A glutamine in a loop of ferrous iron transport protein A, from Eubacteriales, sits where the heavy and light chains of this antibody Fv meet, with helix and strand residues making up the site around it. All structures and outcomes here are computer predictions, and none has been measured.

Target sequence: MERLVSLSGLKTGESAMITELLAQGAMYARLLDLGFTCGSRVCCLFSSALGNPRAYWVRGTVIALRHADAELVLCEAQPGEPEGEA

Starting design: VH: QVQLQQSAAELARPGASVKMSCKASGYTSTSQYIHWVKQRPGQGLEWIGYILIYLGRTEYNQNFKDKTTLTADKSSSTAYMQLNSLTSEDSAVYYCARFDDQEGTSYWGQGTLVTVSA VL: DIVLTQSPASLAVSLGQRATISCRASESLDVGDTIFLNWFQQTPGQPPKLLIYGASNLQSGVPARFSGSGSGTDFSLNIHPMEEDDTAMYFCQQVYDDRYTFGGGTKLEIK

Computed backbone of the complex, before any changes:
Amino acid sequence: MERLVSLSGLKTGESAMITELLAQGAMYARLLDLGFTCGSRVCCLFSSALGNPRAYWVRGTVIALRHADAELVLCEAQPGEPEGEA
Amino acid sequence: QVQLQQSAAELARPGASVKMSCKASGYTSTSQYIHWVKQRPGQGLEWIGYILIYLGRTEYNQNFKDKTTLTADKSSSTAYMQLNSLTSEDSAVYYCARFDDQEGTSYWGQGTLVTVSA
Amino acid sequence: DIVLTQSPASLAVSLGQRATISCRASESLDVGDTIFLNWFQQTPGQPPKLLIYGASNLQSGVPARFSGSGSGTDFSLNIHPMEEDDTAMYFCQQVYDDRYTFGGGTKLEIK
């Protein structure tokens, strides 16, 4: 698969499928508790120009992550998802 | 099967630099943290730092920030550690290791011996 | 950085008796019910070997005479009964943050 991106690379409105958490230790456990699990769909709701904070829709909730934390969520891009195509 | 293969022993003079390698093979994922650990003869284990190969992201023990540089080559799954400005205190075995705390396993390289002598 | 203080630095124990090694962390290693502390054994000339993860979970293939306990900042490794093969160095390791530091180590010998 050549379409792996970190969650921090999603622009506002883009979606992806989580494939792997790159975090270790307590951060790994915290990301799982927040709903960032392998196979879950995530959508970027807000990405500021400065890269912090970032807001994501995952498993029915809105979660804010810092850029450094979002960097550790590896995703597969969803290039075929329609986005209001009329 | 995960394996970590380290480069050969190094003999160096004070003030020089050495660069050693740690090649990961077998089981690979993008969550490849390679940790580096120093052990002088008969002494304890000192955590030096890590590199996350996929991102090139590093963290260092404060005591090693000025001594070490961690780099990686993602295409070959190889991590590197450079030791600068060598002194006799740098004579040690240096391990690379991967820790999988979710499965309760650890994988260690065989160690690279660095000997610093005049 | 999280500091791990092991004690004692050296311990001699008679065959069949109990060896107890302690490890104190400078901050809590707990997140909920999960504890981010490991114990390693190292025999001369070998890399360290994982004995216990999560403070109390025995690694596969490790004899039941090894046990770990503790939470928060205070942890112990117990070996009972002490056997000849248990002569080694023992290290605690925190894996709470991404800076996987070790305790200073304990040399365990037969008395």

Numbering runs sequentially along each chain. Antibody residues are labelled heavy-chain or light-chain, and all others are the target's. Each candidate is built on, and compared with, the working design, the best one so far.

## Light-chain V95L

Light-chain Val95, in CDR-L3, only grazes target Gly25 and Ala26. With V95L applied, binding is presumably much reduced. No reliable pose emerges. Such light contacts explain little, though the longer leucine may crowd neighbouring antibody loops.

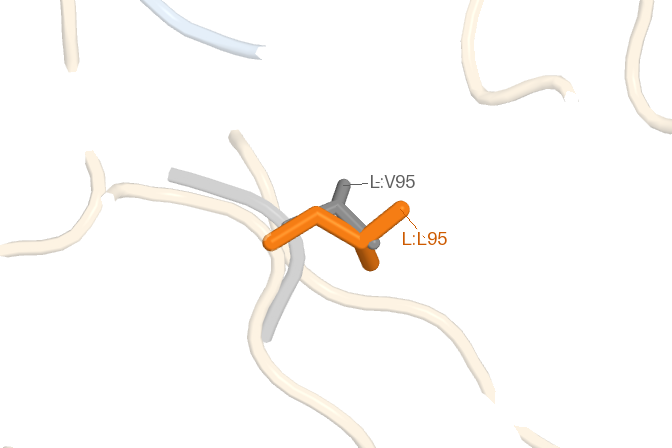
Light-chain V95L overlaid on the earlier pose, with the old side chain gray, the new one orange, and no target residue (blue in other close-ups) near enough to draw. Only one of the repeated predictions is pictured each time, with dashes for its possible hydrogen bonds; the text goes by what most predictions agree on, which may be fewer bonds.

## Heavy-chain Y33S

Heavy-chain Tyr33, in CDR-H1, hydrogen-bonds to the target's Leu22 backbone and packs against Leu22 and Gln24. Assuming the binder acquires Y33S, the complex is expected to be less stable. Its pose is uncertain. Serine keeps a hydroxyl but probably lacks the reach and surface of the ring.

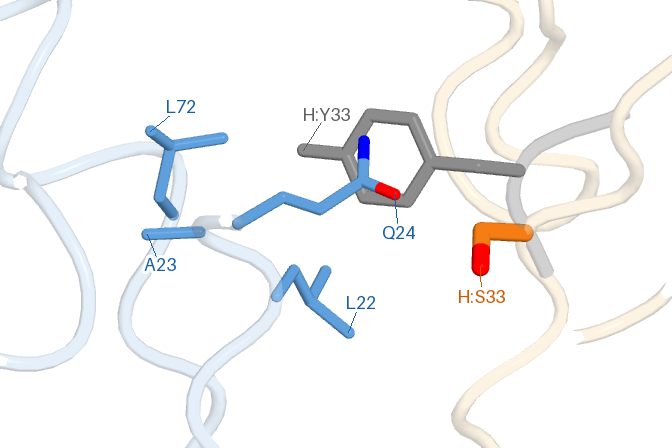
Heavy-chain Y33S beside target Leu22, Ala23, Gln24 and Leu72.

## Heavy-chain S31Y + light-chain D98Y

Heavy-chain Ser31 rests on target Leu22 and hydrogen-bonds through its backbone to Glu20, while light-chain Asp98 brushes Gln24. The binder is altered by S31Y + D98Y, and its predicted grip loosens. The model finds no dependable arrangement. Either new ring might be too bulky.

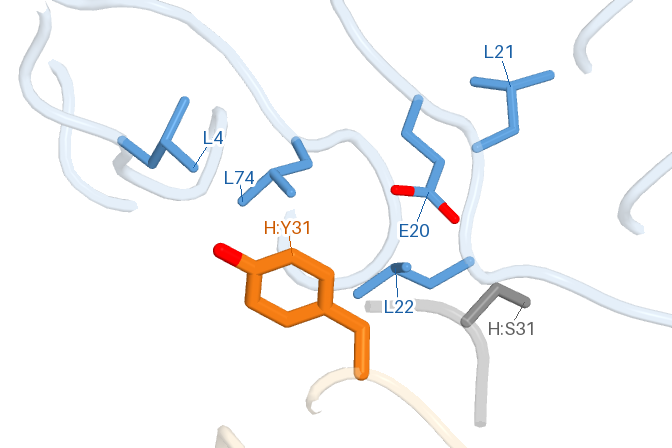
Heavy-chain S31Y near target Leu4, Glu20, Leu22 and Leu74.

## Heavy-chain Y33D

The tyrosine bonded to the target's Leu22 backbone, heavy-chain Tyr33, now becomes aspartate. With Y33D applied, binding is presumably far weaker, and no clear pose remains. Besides removing the ring, this substitution puts a charge beside a leucine, where shedding water is likely costly.

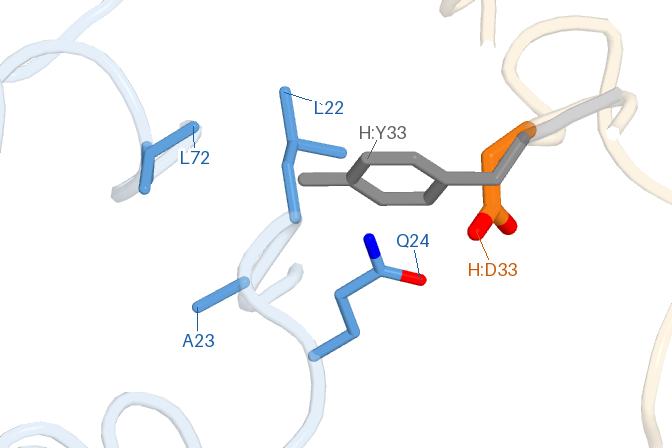
Heavy-chain Y33D overlaid on the earlier pose, by target Leu22 and Gln24.

## Heavy-chain Y50G

Heavy-chain Tyr50, in CDR-H2, makes only glancing contact with target Gln24. Assuming the binder acquires Y50G, the modelled complex is much less stable and cannot be placed reliably. The lost contact seems too small to explain this, so the ring may support the surrounding loops.

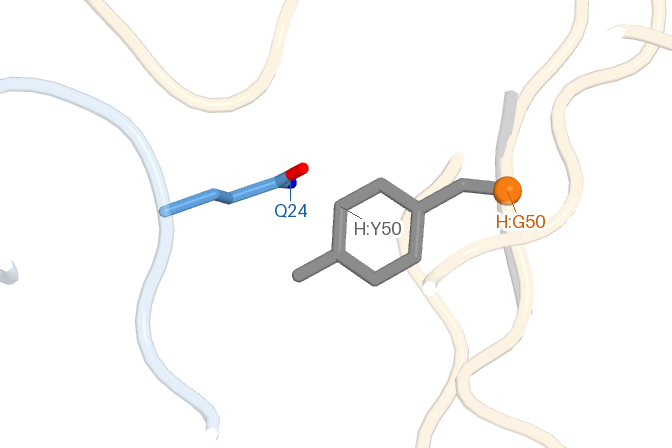
Heavy-chain Y50G overlaid on the earlier pose, near target Gln24.

## Heavy-chain Y33I

Y33I puts a branched hydrocarbon in place of heavy-chain Tyr33, which lies against target Leu22 and Gln24. The predicted grip loosens, and the pose is unresolved. Taken with serine and aspartate, this suggests the position needs both the broad ring and its hydrogen-bonding tip.

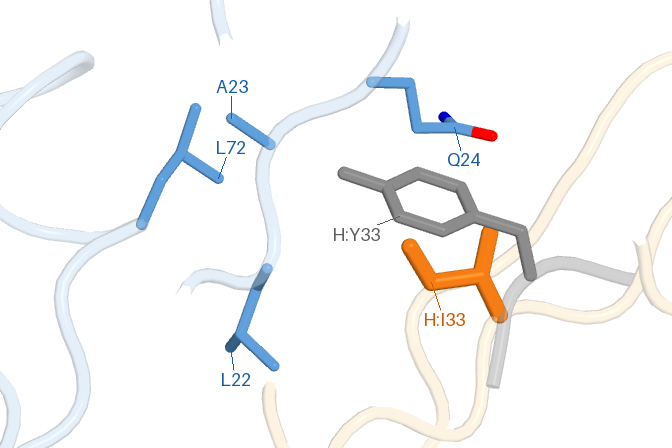
Heavy-chain Y33I beside target Leu22, Ala23, Gln24 and Leu72.

## Light-chain Y100E

Light-chain Tyr100, in CDR-L3, packs against target Gln24 and hydrogen-bonds to it. With Y100E applied, binding is presumably about the same. Glutamate only skims Gln24, which the heavy chain may hold well enough already. The working design keeps tyrosine.

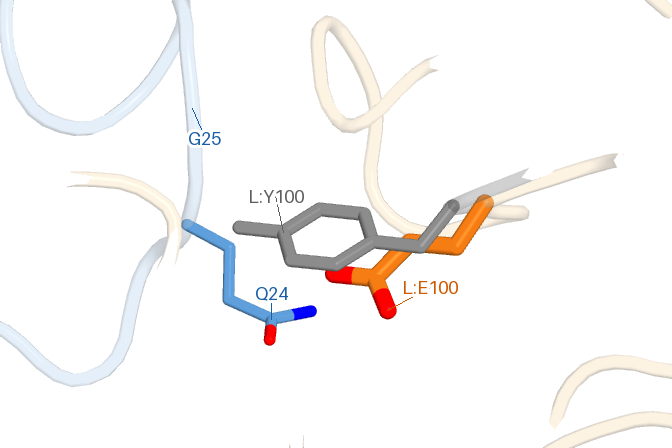
Light-chain Y100E near target Gln24 and Gly25.

## Heavy-chain D101S

Heavy-chain Asp101, in CDR-H3, hydrogen-bonds to the target's Gly25 backbone. Assuming the binder acquires D101S, the complex is expected to be more stable, and this candidate becomes the working design. Serine makes no persistent target contact here, so the gain may come from no longer partly burying a charge.

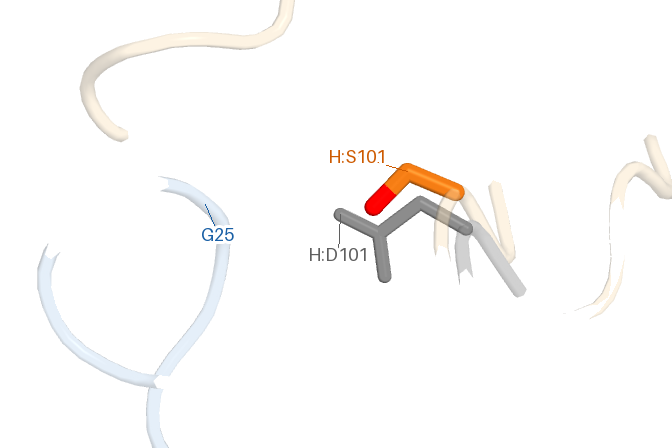
Heavy-chain D101S next to target Gly25.

## Heavy-chain L52F + L55K

In CDR-H2, heavy-chain Leu52 and Leu55 both lie against target Leu22, and the latter also meets Glu71. The binder is altered by L52F + L55K, and its predicted grip loosens sharply. No trustworthy pose results. Added bulk, added charge or both may disrupt the leucine cluster, even though lysine could in principle pair with Glu71.

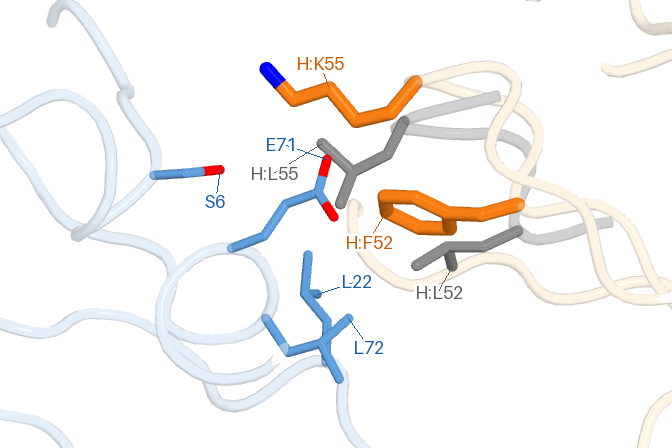
Heavy-chain L52F + L55K overlaid on the earlier pose, among target Ser6, Leu22, Glu71 and Leu72.

## Light-chain V31F

Light-chain Val31, in CDR-L1, packs against Ala26 in a target helix. With V31F applied, binding is presumably enhanced, and the substitution is carried forward. Phenylalanine covers target Ala26, Ala29 and Arg30. The small alanines probably leave room for a ring to lie along the helix.

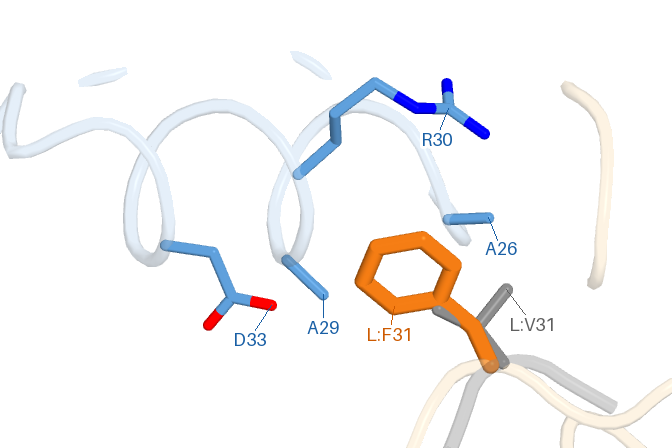
Light-chain V31F by target Ala26, Ala29, Arg30 and Asp33.

## Light-chain Y96F

Light-chain Tyr96, in CDR-L3, packs on target Ala26, and their backbones are hydrogen-bonded. Assuming the binder acquires Y96F, the modelled complex is less stable. Phenylalanine keeps these contacts, but the pose shifts and heavy-chain Ser29 loses its hydrogen bond to Glu20. Local contacts do not reveal why the hydroxyl matters.

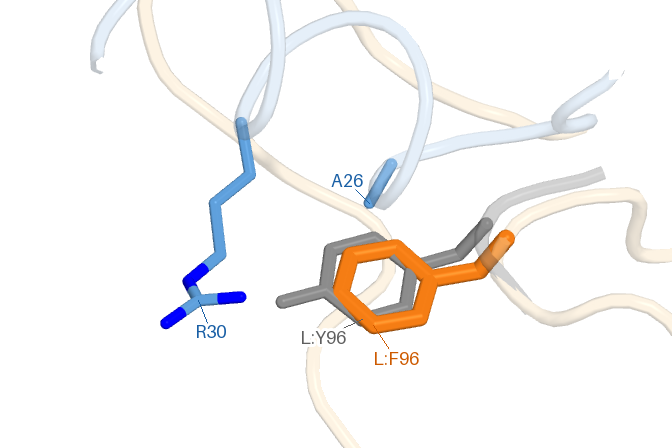
Light-chain Y96F near target Ala26 and Arg30.

## Heavy-chain T30R + light-chain F31Y

Heavy-chain Thr30 hydrogen-bonds to target Glu20, and light-chain Phe31 covers target Ala26, Ala29 and Arg30. The binder is altered by T30R + F31Y. Its predicted grip tightens, and both substitutions enter the working design.

The new arginine packs on target Leu4 and Leu74 and bonds to Glu20 through its backbone, while heavy-chain Ser31 settles against Leu22. The tyrosine keeps the helix packing and adds a hydrogen bond to target Asp33. Either substitution, or both, could account for the gain.

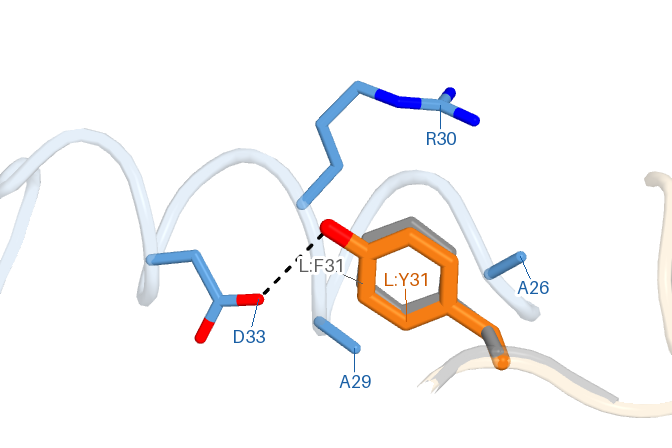
Light-chain F31Y by target Ala26, Ala29, Arg30 and Asp33.

## Heavy-chain R57E + light-chain Y31T

Heavy-chain Arg57 forms a salt bridge with target Glu71, hydrogen-bonds to the Ala68 backbone and packs on Leu72. Light-chain Tyr31 spans the helix from Ala26 to Asp33. With R57E + Y31T applied, binding is presumably greatly reduced, with no credible pose. Glutamate would repel Glu71 and threonine would cover less helix, but their effects cannot be separated.

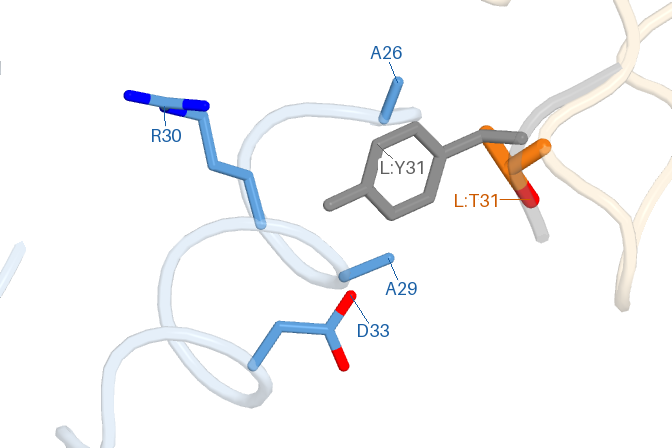
Light-chain Y31T beside target Ala26, Ala29, Arg30 and Asp33.

## Heavy-chain L52R

Heavy-chain Leu52 sits against target Leu22. Assuming the binder acquires L52R, the complex is expected to be far less stable. Arginine still packs there and gains a salt bridge with Glu20. However, heavy-chain Ser29 and Arg30 lose their bonds to Glu20, and heavy-chain Ser31 leaves Leu22. The larger side chain seems to displace CDR-H1, costing more than the bridge provides.

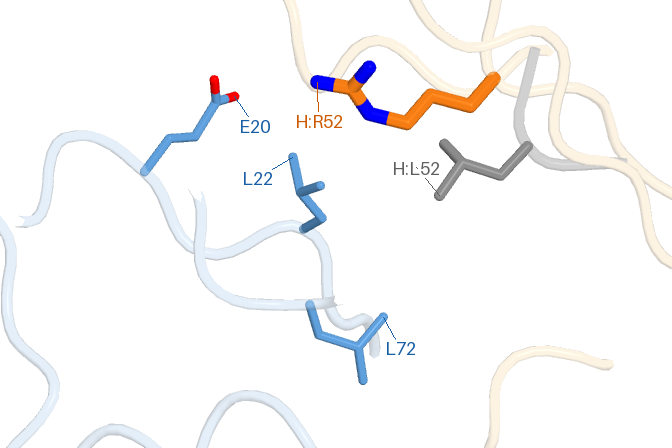
Heavy-chain L52R among target Glu20, Leu22 and Leu72.

## Heavy-chain Y54D

Heavy-chain Tyr54, in CDR-H2, rests on target Leu74. The binder is altered by Y54D, and its predicted grip loosens. Aspartate has no lasting target contact, although heavy-chain Gln102 gains a hydrogen bond to the Gly25 backbone. A short, charged group probably cannot cover this nonpolar strand surface.

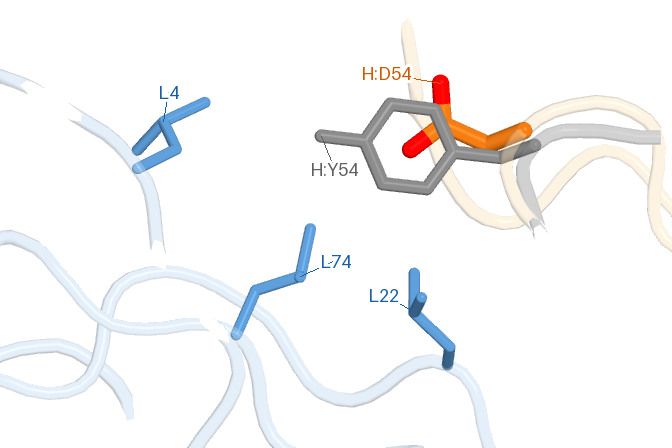
Heavy-chain Y54D near target Leu4, Leu22 and Leu74.

## Heavy-chain Q102V + light-chain D98H

Heavy-chain Gln102 packs on target Tyr28, and light-chain Asp98 brushes Gln24. With Q102V + D98H applied, binding is presumably about maintained, and the working design is unchanged.

Valine makes no steady contact, while histidine packs on Ala23 and Gln24 and bonds to the Gln24 backbone. Heavy-chain Arg57 gains packing on Ala68, and light-chain Tyr96 a bond to target Arg30. Meanwhile, heavy-chain His35 loses its bond to Gln24, and packing is lost between heavy-chain Tyr33 and Leu22 and between light-chain Tyr100 and Gln24. Gains and losses appear to cancel.

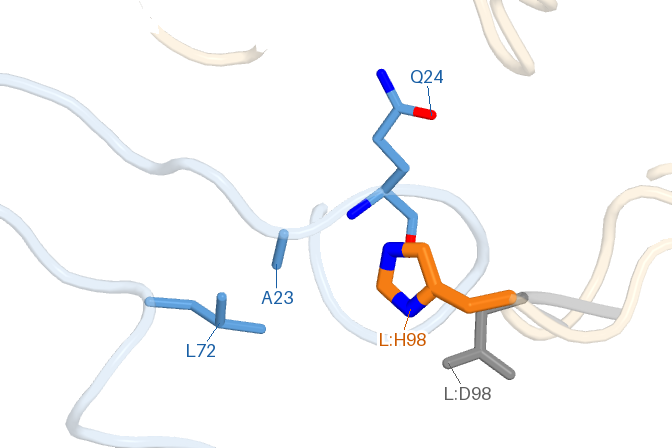
Light-chain D98H by target Ala23, Gln24 and Leu72.

## Heavy-chain Y50R + light-chain Y31I

Heavy-chain Tyr50 grazes target Gln24, and light-chain Tyr31 lies along the helix, bonded to Asp33. Assuming the binder acquires Y50R + Y31I, the modelled complex is much less stable.

Arginine also just grazes Gln24, and isoleucine keeps Ala26 and Ala29 but misses target Arg30 and Asp33. Heavy-chain Phe99 gains a backbone bond to Gln24, while heavy-chain Ser29 and Arg30 lose theirs to Glu20. The loss of either ring could be responsible.

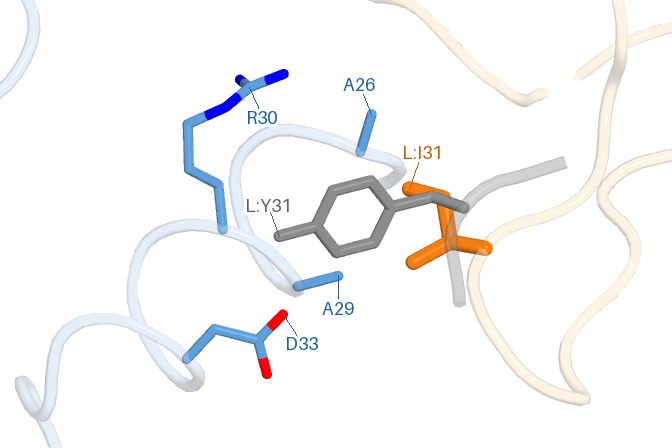
Light-chain Y31I beside target Ala26, Ala29, Arg30 and Asp33.

## Heavy-chain R30K + light-chain Y31F

Heavy-chain Arg30 packs on target Leu4 and Leu74 with its backbone bonded to Glu20, and light-chain Tyr31 bonds to Asp33. The binder is altered by R30K + Y31F, and its predicted grip loosens greatly.

The pose shifts: lysine only skims Glu20 and Leu22, light-chain Tyr100 stops packing on Gln24, and phenylalanine lands on a different patch around target Phe46, Pro53 and Arg54. Phenylalanine suited the helix when heavy-chain position 30 was threonine, so the lysine or the combination may be the cause.

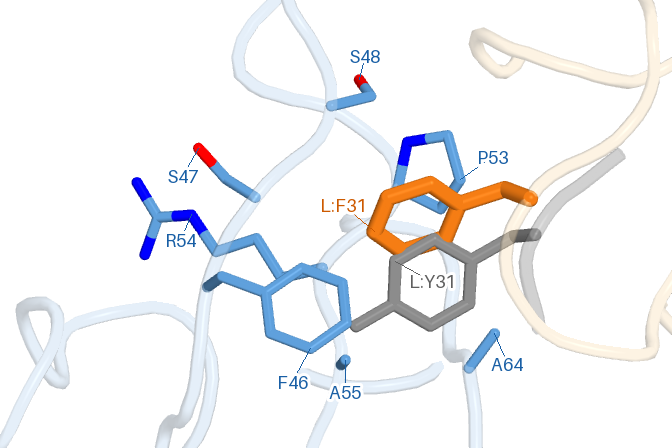
Light-chain Y31F, with the old binder overlaid on the new pose, near target Phe46, Pro53 and Arg54.

## What the predictions favor

The best design overall carries heavy-chain T30R + D101S and light-chain V31Y, the last reached by way of phenylalanine. Its predicted binding is far better than the starting design's, and its interface is modelled with confidence. In this model, heavy-chain Ser101 does hydrogen-bond to the Gly25 backbone.

Final design: VH: QVQLQQSAAELARPGASVKMSCKASGYTSRSQYIHWVKQRPGQGLEWIGYILIYLGRTEYNQNFKDKTTLTADKSSSTAYMQLNSLTSEDSAVYYCARFDSQEGTSYWGQGTLVTVSA VL: DIVLTQSPASLAVSLGQRATISCRASESLDYGDTIFLNWFQQTPGQPPKLLIYGASNLQSGVPARFSGSGSGTDFSLNIHPMEEDDTAMYFCQQVYDDRYTFGGGTKLEIK

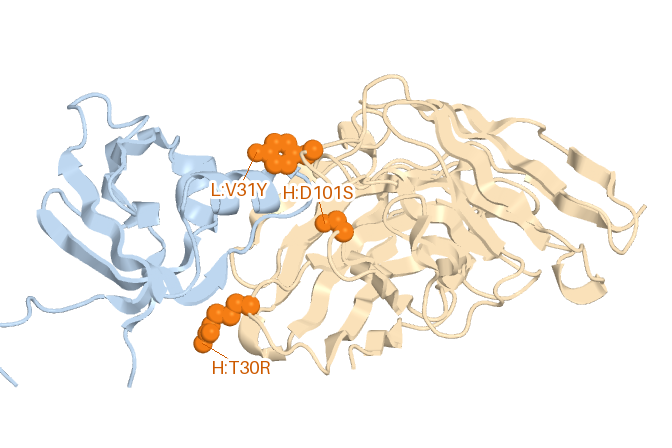
The whole final complex, with the target pale blue, the binder pale orange and side chains that differ from the start as orange spheres.

Around the target's Leu22 to Gln24 loop, the predictions favor tyrosine at heavy-chain 33 and leucines at heavy-chain 52 and 55, with a small, neutral serine at heavy-chain 101 beside Gly25. On the strands, they favor heavy-chain Tyr54 over Leu74 and intact CDR-H1 hydrogen bonds to Glu20. The helix from Ala26 to Asp33 suits an aromatic ring at light-chain 31 and tyrosine at light-chain 96. Heavy-chain Arg30 against Leu4 and Leu74, heavy-chain Arg57 paired with Glu71, and the light-chain Tyr31 bond to Asp33 all look worth keeping, though none is tested alone.

The predictions disfavor charged side chains against Leu22 or Leu74, and a salt bridge gained at the expense of existing bonds. They also disfavor enlarging light-chain Val95 or removing the ring of heavy-chain Tyr50, despite how little either touches the target. Light-chain 100 is more forgiving, and accepts glutamate with little predicted change.